# Substitutions in a minibinder against a Tenacibaculum acid protease

The target is an acid protease from Tenacibaculum.

Target sequence: MKITIYFLLALIITSCVKNTKYPFKLEKELIKTGFIKTSIEKETTGHIILSVKINEKKARFVFDTGASNSVIDENQKERLNINAAISDIVATGAGRTDIPIAIAKNVKLEINSLLLDNKEFIVMNLDHVNLAIMDYNGQSVDGIIGSDILTEINAIIDYNDLNIFIK

Starting binder: SEKYIFPFKATANGKEYELEVEVDDDDKSEAFDKILEQAGELAKKNNASEVEVEFEDEDGDEYELEVKFDKNGKPIRITLKRKKSKKN

Predicted structure:
């Protein structure tokens, strides 16, 4: 009784509350707030592929939410106009040998109509990734989009309709 | 101005919470951001890195989202796991 009365009094005080309406549709709200909707592909392995442009060249990237950093396949450096240099940043791993990593800087990334300038990508060999994808009858990829970019673009991944929302 | 109340469910570390957000009619687009904010507070309270969020839209379509948060309660990954189709 007392708790119920308290809630009713709060609603009366605000006088204009419409607590029986759900005037909210997720996709419409996202678009209104500036999100861009773009299509993604799902491979039989469950991996998600996004078509992008790297330095104005078409590229296929896999989403890997488990990867902290985004990667460009070193075999694609020439085609994508990638200049990579060994960096003071070092890779760490089991066995802990501090190995300098190759980094491409000033990379232009375009996803649908969203343009990101001055991006940094780790550059490494992705043959093992592409062999695995091709063993499942998939098409090779040029890179990996990891958490660094996914967080920056506010990615909301819709596995049901195979879209992402980004801004 | 008119106000809207949106109920939602959040699950953190197996604990289920029934919550709601309030938005003004002029700022209905704030509802999703407010839902994420409350889920982030739950993540911190429960020492959870992920919270499942469930809510229903105006057509009765159900959404289930998996949201990963950083230690400050900021969302860093959002995945829509389920969406129920509406009927015509």
């Amino acid at each position: 009784m007392k708790i119920t009365i308290y809630f009713l009094l709060a609603l009366i005080i605000t006088s204009c509350v419409k607590n029986t309406k759900y005037p909210f549709k997720l996709e419409k709200e996202l678009i209104k707030t500036g999100f861009i909707k773009t299509s993604i592909e799902k491979e039989t392995t469950g991996h998600i592929i996004l078509s992008v442009k790297i330095n104005e060249k078409k590229a296929r990237f896999v989403f890997d939410t488990g990867a902290s950093n985004s990667v460009i396949d070193e075999n694609q450096k020439e085609r994508l106009n990638i200049n990579a240099a060994i960096s003071d940043i070092v890779a760490t791993g089991a066995g802990r040998t501090d190995i300098p990593i190759a980094i491409a800087k000033n990379v232009k990334l375009e996803i649908n109509s969203l343009l990101l300038d001055n991006k940094e990508f780790i550059v490494m060999n992705l043959d093992h990734v592409n062999l695995a994808i091709m063993d499942y009858n998939g098409q090779s990829v040029d890179g990996i989009i990891g958490s660094d970019i996914l967080t920056e673009i506010n990615a909301i991944i819709d596995y049901n309709d195979l879209n992402i929302f980004i801004k | 101005s008119e106000k809207y109340i949106f109920p939602f469910k959040a699950t953190a570390n197996g604990k289920e919470y029934e919550l709601e957000v309030e938005v003004d009619d002029d700022d209905k687009s704030e509802a999703f951001d407010k839902i994420l904010e409350q889920a982030g507070e739950l993540a911190k309270k429960n020492n959870a890195s992920e919270v499942e969020v469930e809510f229903e839209d105006e057509d009765g379509d159900e959404y289930e989202l998996e949201v990963k948060f950083d230690k400050n309660g900021k969302p860093i990954r959002i995945t829509l796991k389920r969406k129920k189709s509406k009927k015509n």

All structures and binding changes here are computed predictions, not laboratory measurements.

## Binder strands 4 and 5

Binder I76, on strand 5, packs against target T151 and hydrogen-bonds to it through the backbone. What does I76->M do to affinity?

Prediction: It raises it, and this mutant becomes the current lead. Methionine keeps the hydrogen bond but loses the packing, so the contacts do not explain the gain.

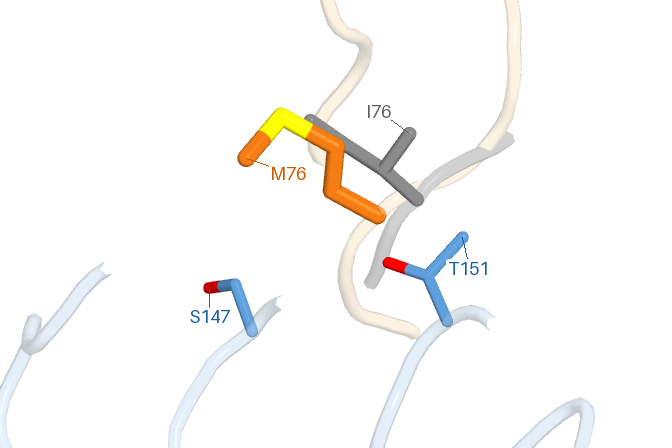
I76->M near target S147 and T151, with the old side chain gray, the new one orange and target residues blue. Here and below, any dashes link polar atoms that lie close in one sampled model; the text follows the consensus of the predictions, so the two can differ.

Binder L65, on strand 4, has no consistent target contact. Does L65->W weaken binding?

Prediction: Yes, greatly, and the current lead stays. The mutant cannot be placed reliably on the target. The bulky ring may disturb the binder's own packing.

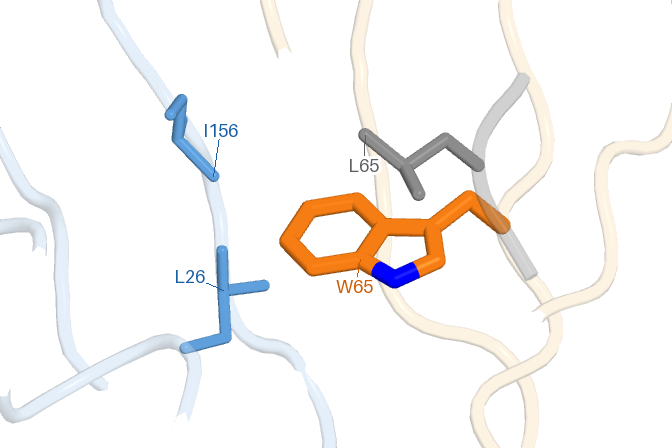
L65->W, with target L26 and I156.

Binder loop residue K28 rests on target F24, while R77, on strand 5, touches target I157 and forms a salt bridge with D64. What do K28->D and R77->L together do to affinity?

Prediction: They raise it, and both enter the current lead. D28 has no lasting contact, while L77 meets target T65, A155 and I157. Elsewhere, binder E2 gains target K18, and binder Y4 and V23 gain Y22; binder F6 loses P23, and binder F32 loses I156. Leucine may suit its largely nonpolar patch, but neither substitution can be credited alone.

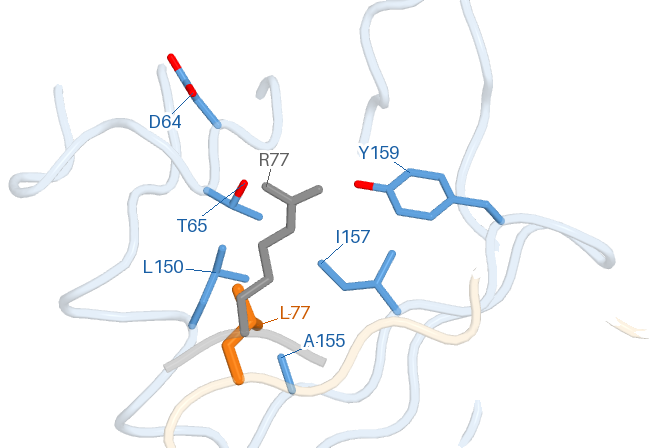
R77->L, with target D64, T65, L150, A155, I157 and Y159.

## Around target E29

Binder loop residue E30 only grazes target E29. Tell me what E30->H does to affinity.

Prediction: It leaves it unchanged and is not kept. H30 makes a backbone hydrogen bond to target E29, which apparently adds little.

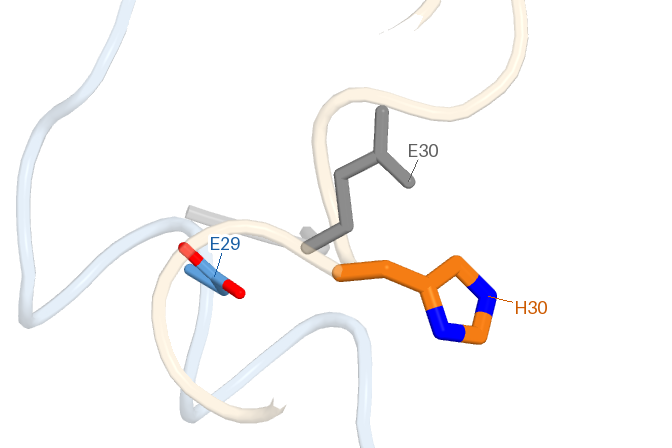
E30->H, with target E29.

Binder D33, in helix 1, makes no regular contact with the target. Does D33->M make a weaker binder?

Prediction: No, binding is about the same, and D33 stays. Here too, a backbone hydrogen bond to target E29 appears without evident benefit.

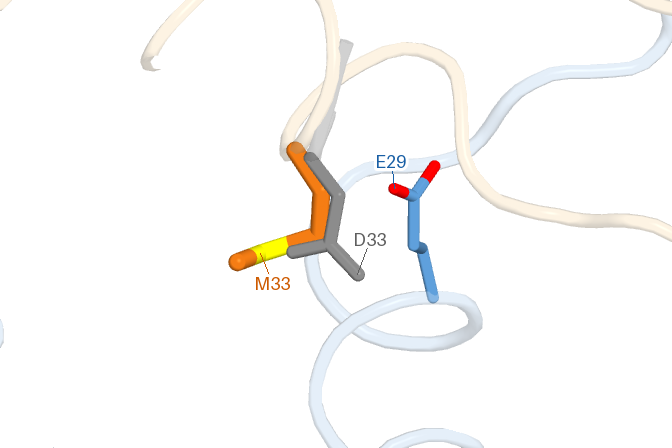
D33->M, with target E29.

Binder loop residue S29 has no stable target contact, and R82, on strand 5, brushes target N160. What do S29->K and R82->D do to affinity?

Prediction: They reduce it sharply, and both are dropped. K29 gains a backbone hydrogen bond to target E29 and touches T33, D82 still brushes N160, and binder E2 loses target K18. These modest changes do not explain so large a loss, and either substitution could be responsible.

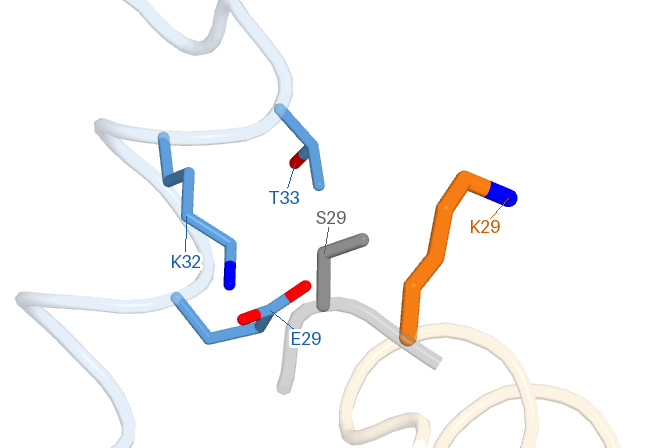
S29->K, with target E29, K32 and T33.

## Binder strands 5 and 1

Binder L77 lies against target T65, A155 and I157. Tell me what L77->W does to affinity.

Prediction: It raises it, and W77 joins the current lead. Tryptophan keeps target T65 and A155, gives up I157, and reaches the helical residues S147 and L150. Its broad ring probably covers this patch better, outweighing the loss of binder M76's hydrogen bond to target T151 and binder E2's contact with K18.

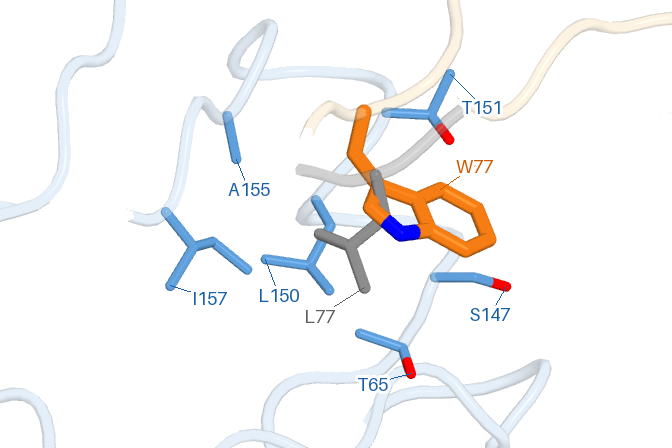
L77->W, with target T65, S147, L150, T151, A155 and I157.

Binder Y4, on strand 1, lies along target K21, Y22 and P23. Does Y4->F weaken binding?

Prediction: No, binding is essentially unchanged, and Y4 stays. Phenylalanine keeps target K21 and P23 but not Y22, suggesting that the hydroxyl is dispensable.

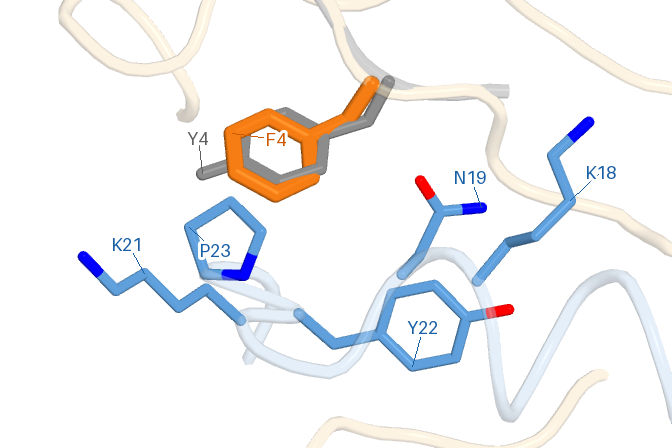
Y4->F, with target K18, N19, K21, Y22 and P23.

In the current lead, binder M76 packs against target T151. What does the reversal M76->I do to affinity?

Prediction: It reduces it, so M76 is retained. Isoleucine still touches target T151, but binder W77 loses target L150. Flexible methionine may let the strand settle better than branched isoleucine does, which would also fit its advantage before W77 is present.

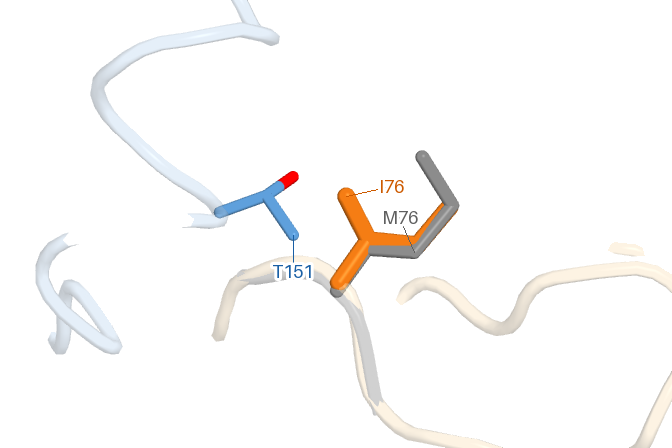
M76->I near target T151, with the old binder laid onto the new pose.

## The target loop around F24 and the following helix

Binder loop residue E58 touches target P23, F24 and K25, and hydrogen-bonds to the F24 backbone through both its backbone and its side chain. Tell me what E58->Q does to affinity.

Prediction: It leaves it about the same and is not adopted. Glutamine keeps the packing and the bond between backbones. The side-chain bond goes, as does binder L80's backbone bond with target Y159. The charge at position 58 seems unnecessary.

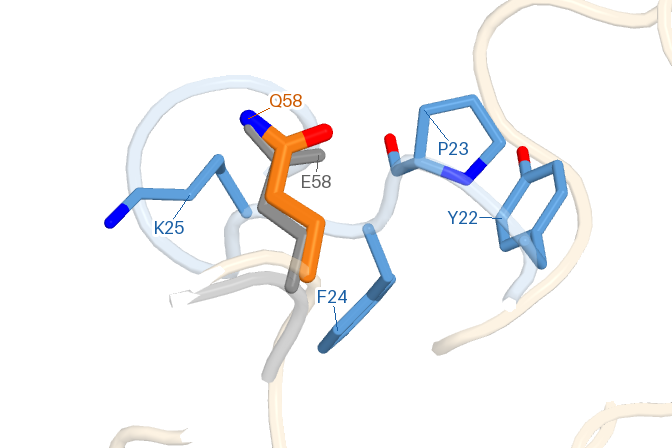
E58->Q, with target Y22, P23, F24 and K25.

Binder K3 has no persistent target contact, while its neighbour Y4 touches target K21, Y22 and P23. Do K3->M and Y4->Q make a weaker binder?

Prediction: No, binding is unchanged, and neither is kept. M3 skims target V17 through T20, and Q4 meets T20 and Y22. Binder I5 gains backbone bonds with target T20 and Y22, while binder F6 loses Y22. The strand seems to trade one set of contacts for a comparable one.

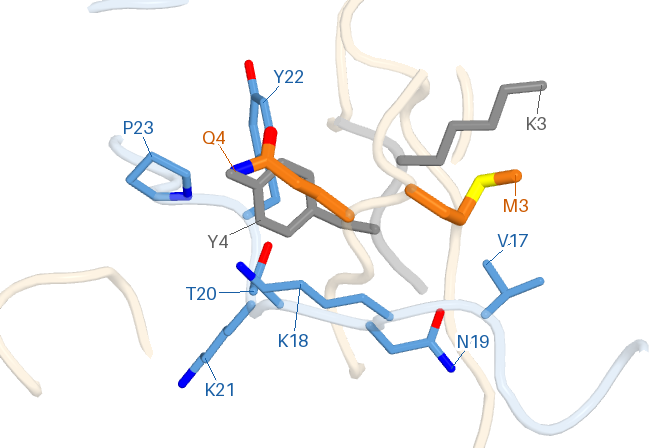
K3->M and Y4->Q, with target V17 through P23.

Binder A31, in helix 1, touches target F24 and makes a backbone hydrogen bond to E29. What does A31->Y do to affinity?

Prediction: It leaves it alone, so A31 stays. Tyrosine keeps both interactions and adds target P23. There appears to be room for a ring, but no reward.

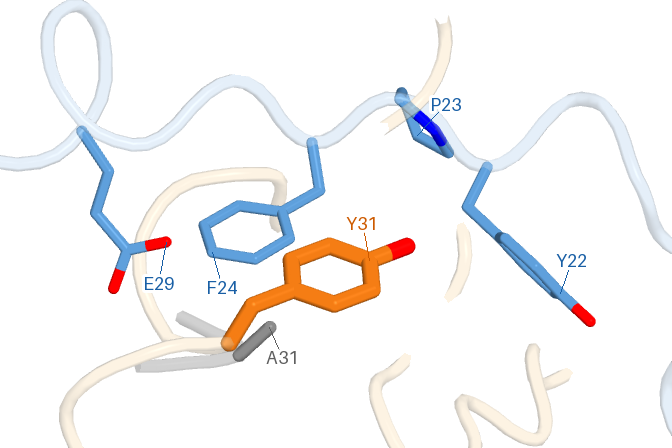
A31->Y, with target Y22, P23, F24 and E29.

Binder Y4 still contacts target K21, Y22 and P23. Tell me what Y4->L does to affinity.

Prediction: It leaves it unchanged, and the current lead stands. Leucine touches only target P23. Binder D61 gains a salt bridge with target K25, and binder E58 loses its side-chain bond to F24. Position 4 apparently needs no aromatic ring.

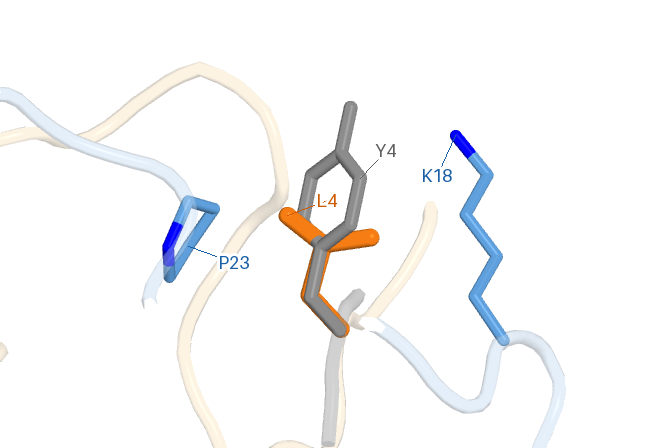
Y4->L near target K18 and P23, with the old binder laid onto the new pose.

Binder E30 now touches target E29, K32 and T33, forming a salt bridge with K32 while close to the like charge of E29. Does E30->K weaken binding?

Prediction: No, binding is about the same, and E30 remains. Lysine only grazes target E29. Relief of the repulsion may offset the lost contacts, or the position may matter little, as the histidine mutant also suggests.

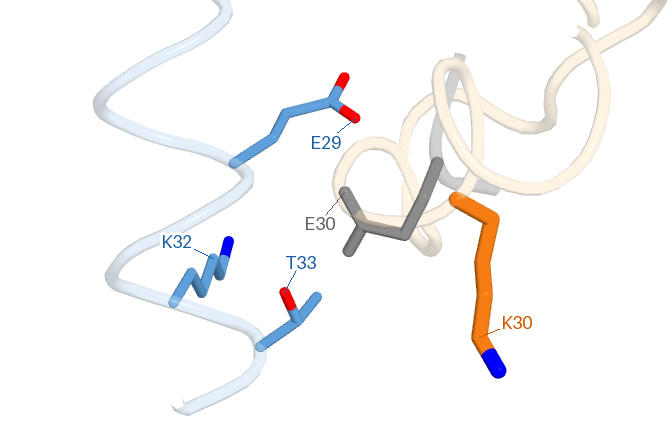
E30->K, with target E29, K32 and T33.

Binder E58 lies against target P23, F24 and K25, hydrogen-bonded to the F24 backbone. What does E58->D do to affinity?

Prediction: It leaves it alone and is not carried forward. The shorter aspartate loses the packing and side-chain bond with target F24 but keeps the bond between backbones. It forms a salt bridge with target K25 as binder D57 loses its own, perhaps an even exchange. Binder Y4 also loses target P23, and binder K83 its packing against N160.

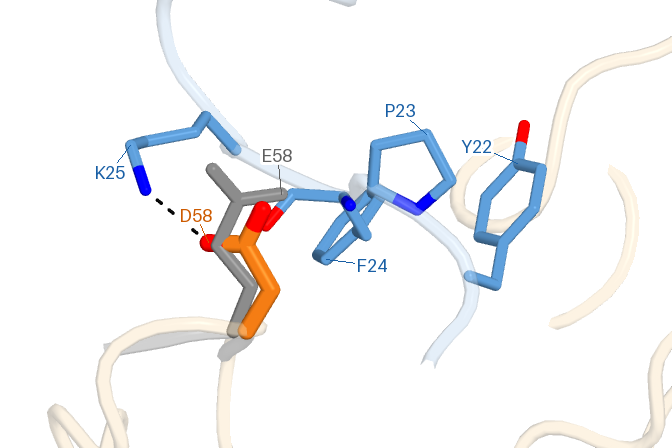
E58->D, with target Y22, P23, F24 and K25.

## Binder strands 2 and 3

Binder E18, on strand 2, has no sustained target contact. Tell me what E18->L does to affinity.

Prediction: It leaves it unchanged, and E18 stays. Leucine finds no steady partner either. Binder I5 gains backbone bonds with target T20 and Y22, and binder P7 meets K21, but extra contacts along this stretch again seem to count for little.

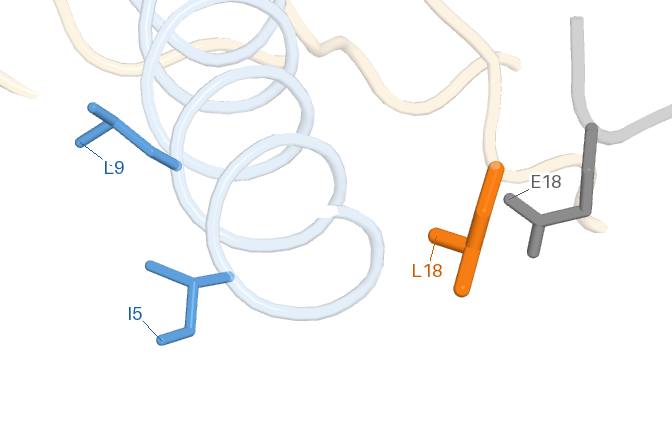
E18->L, with target I5 and L9.

Binder D57, on strand 3, touches target F24 and forms a salt bridge with K25. Does D57->F make a weaker binder?

Prediction: Yes, weaker, so D57 is kept. Phenylalanine meets target L26 instead, and binder E58 loses its packing and both hydrogen bonds with F24. New contacts from binder F32 to target I156 and binder L80 to L26 do not compensate. Since the E58->D mutant manages without D57's salt bridge, the likely cost is losing it unreplaced, along with the hold on F24.

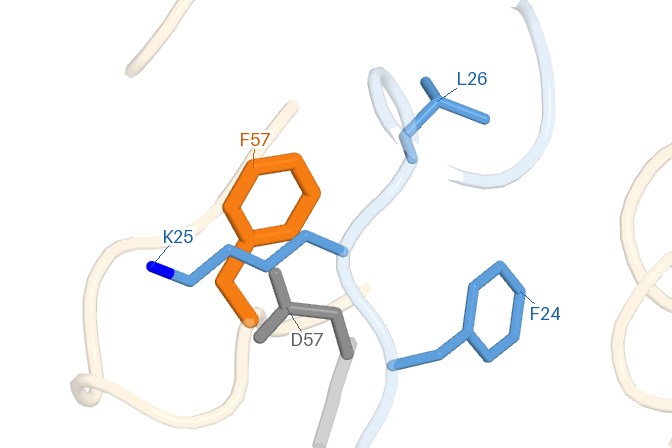
D57->F, with target F24, K25 and L26.

## The whole interface

The best design carries K28->D, I76->M and R77->W. It is predicted to bind far better than the start, with a confidently modelled interface.

Final binder: SEKYIFPFKATANGKEYELEVEVDDDDDSEAFDKILEQAGELAKKNNASEVEVEFEDEDGDEYELEVKFDKNGKPMWITLKRKKSKKN

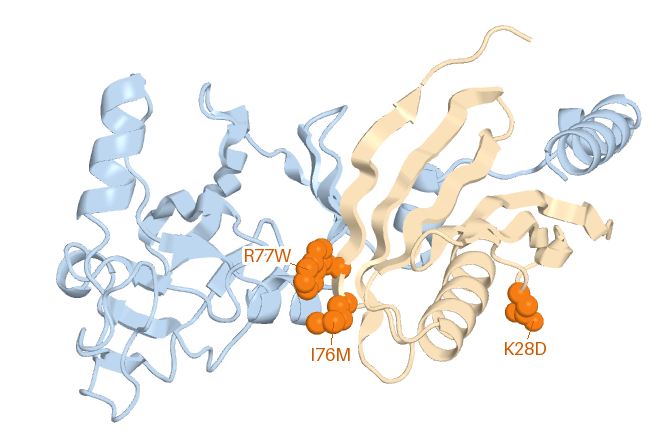
The final complex, with the target pale blue, the binder pale orange and side chains that differ from the start as orange spheres.

The predictions favor a binder that holds two regions. In one, binder I78 and L80 pair their backbones with target A155, I157 and Y159. Beside them, position 77 favors a broad aromatic side chain over target T65, S147, L150 and A155, and position 76 favors methionine over isoleucine against T151.

In the other, binder F6, F32, F55 and Y63 supply aromatic packing around target F24 and L26, though no mutant tests them. Acidic binder residues D57 and D59 pair with target K25, and the backbone of position 58 bonds to F24, whether it carries glutamate, glutamine or aspartate.

Binder positions 4, 18, 30, 31 and 33 tolerate the substitutions tried without predicted gain. The predictions argue against a bulky aromatic at binder position 57 or 65, and against combining lysine at 29 with aspartate at 82.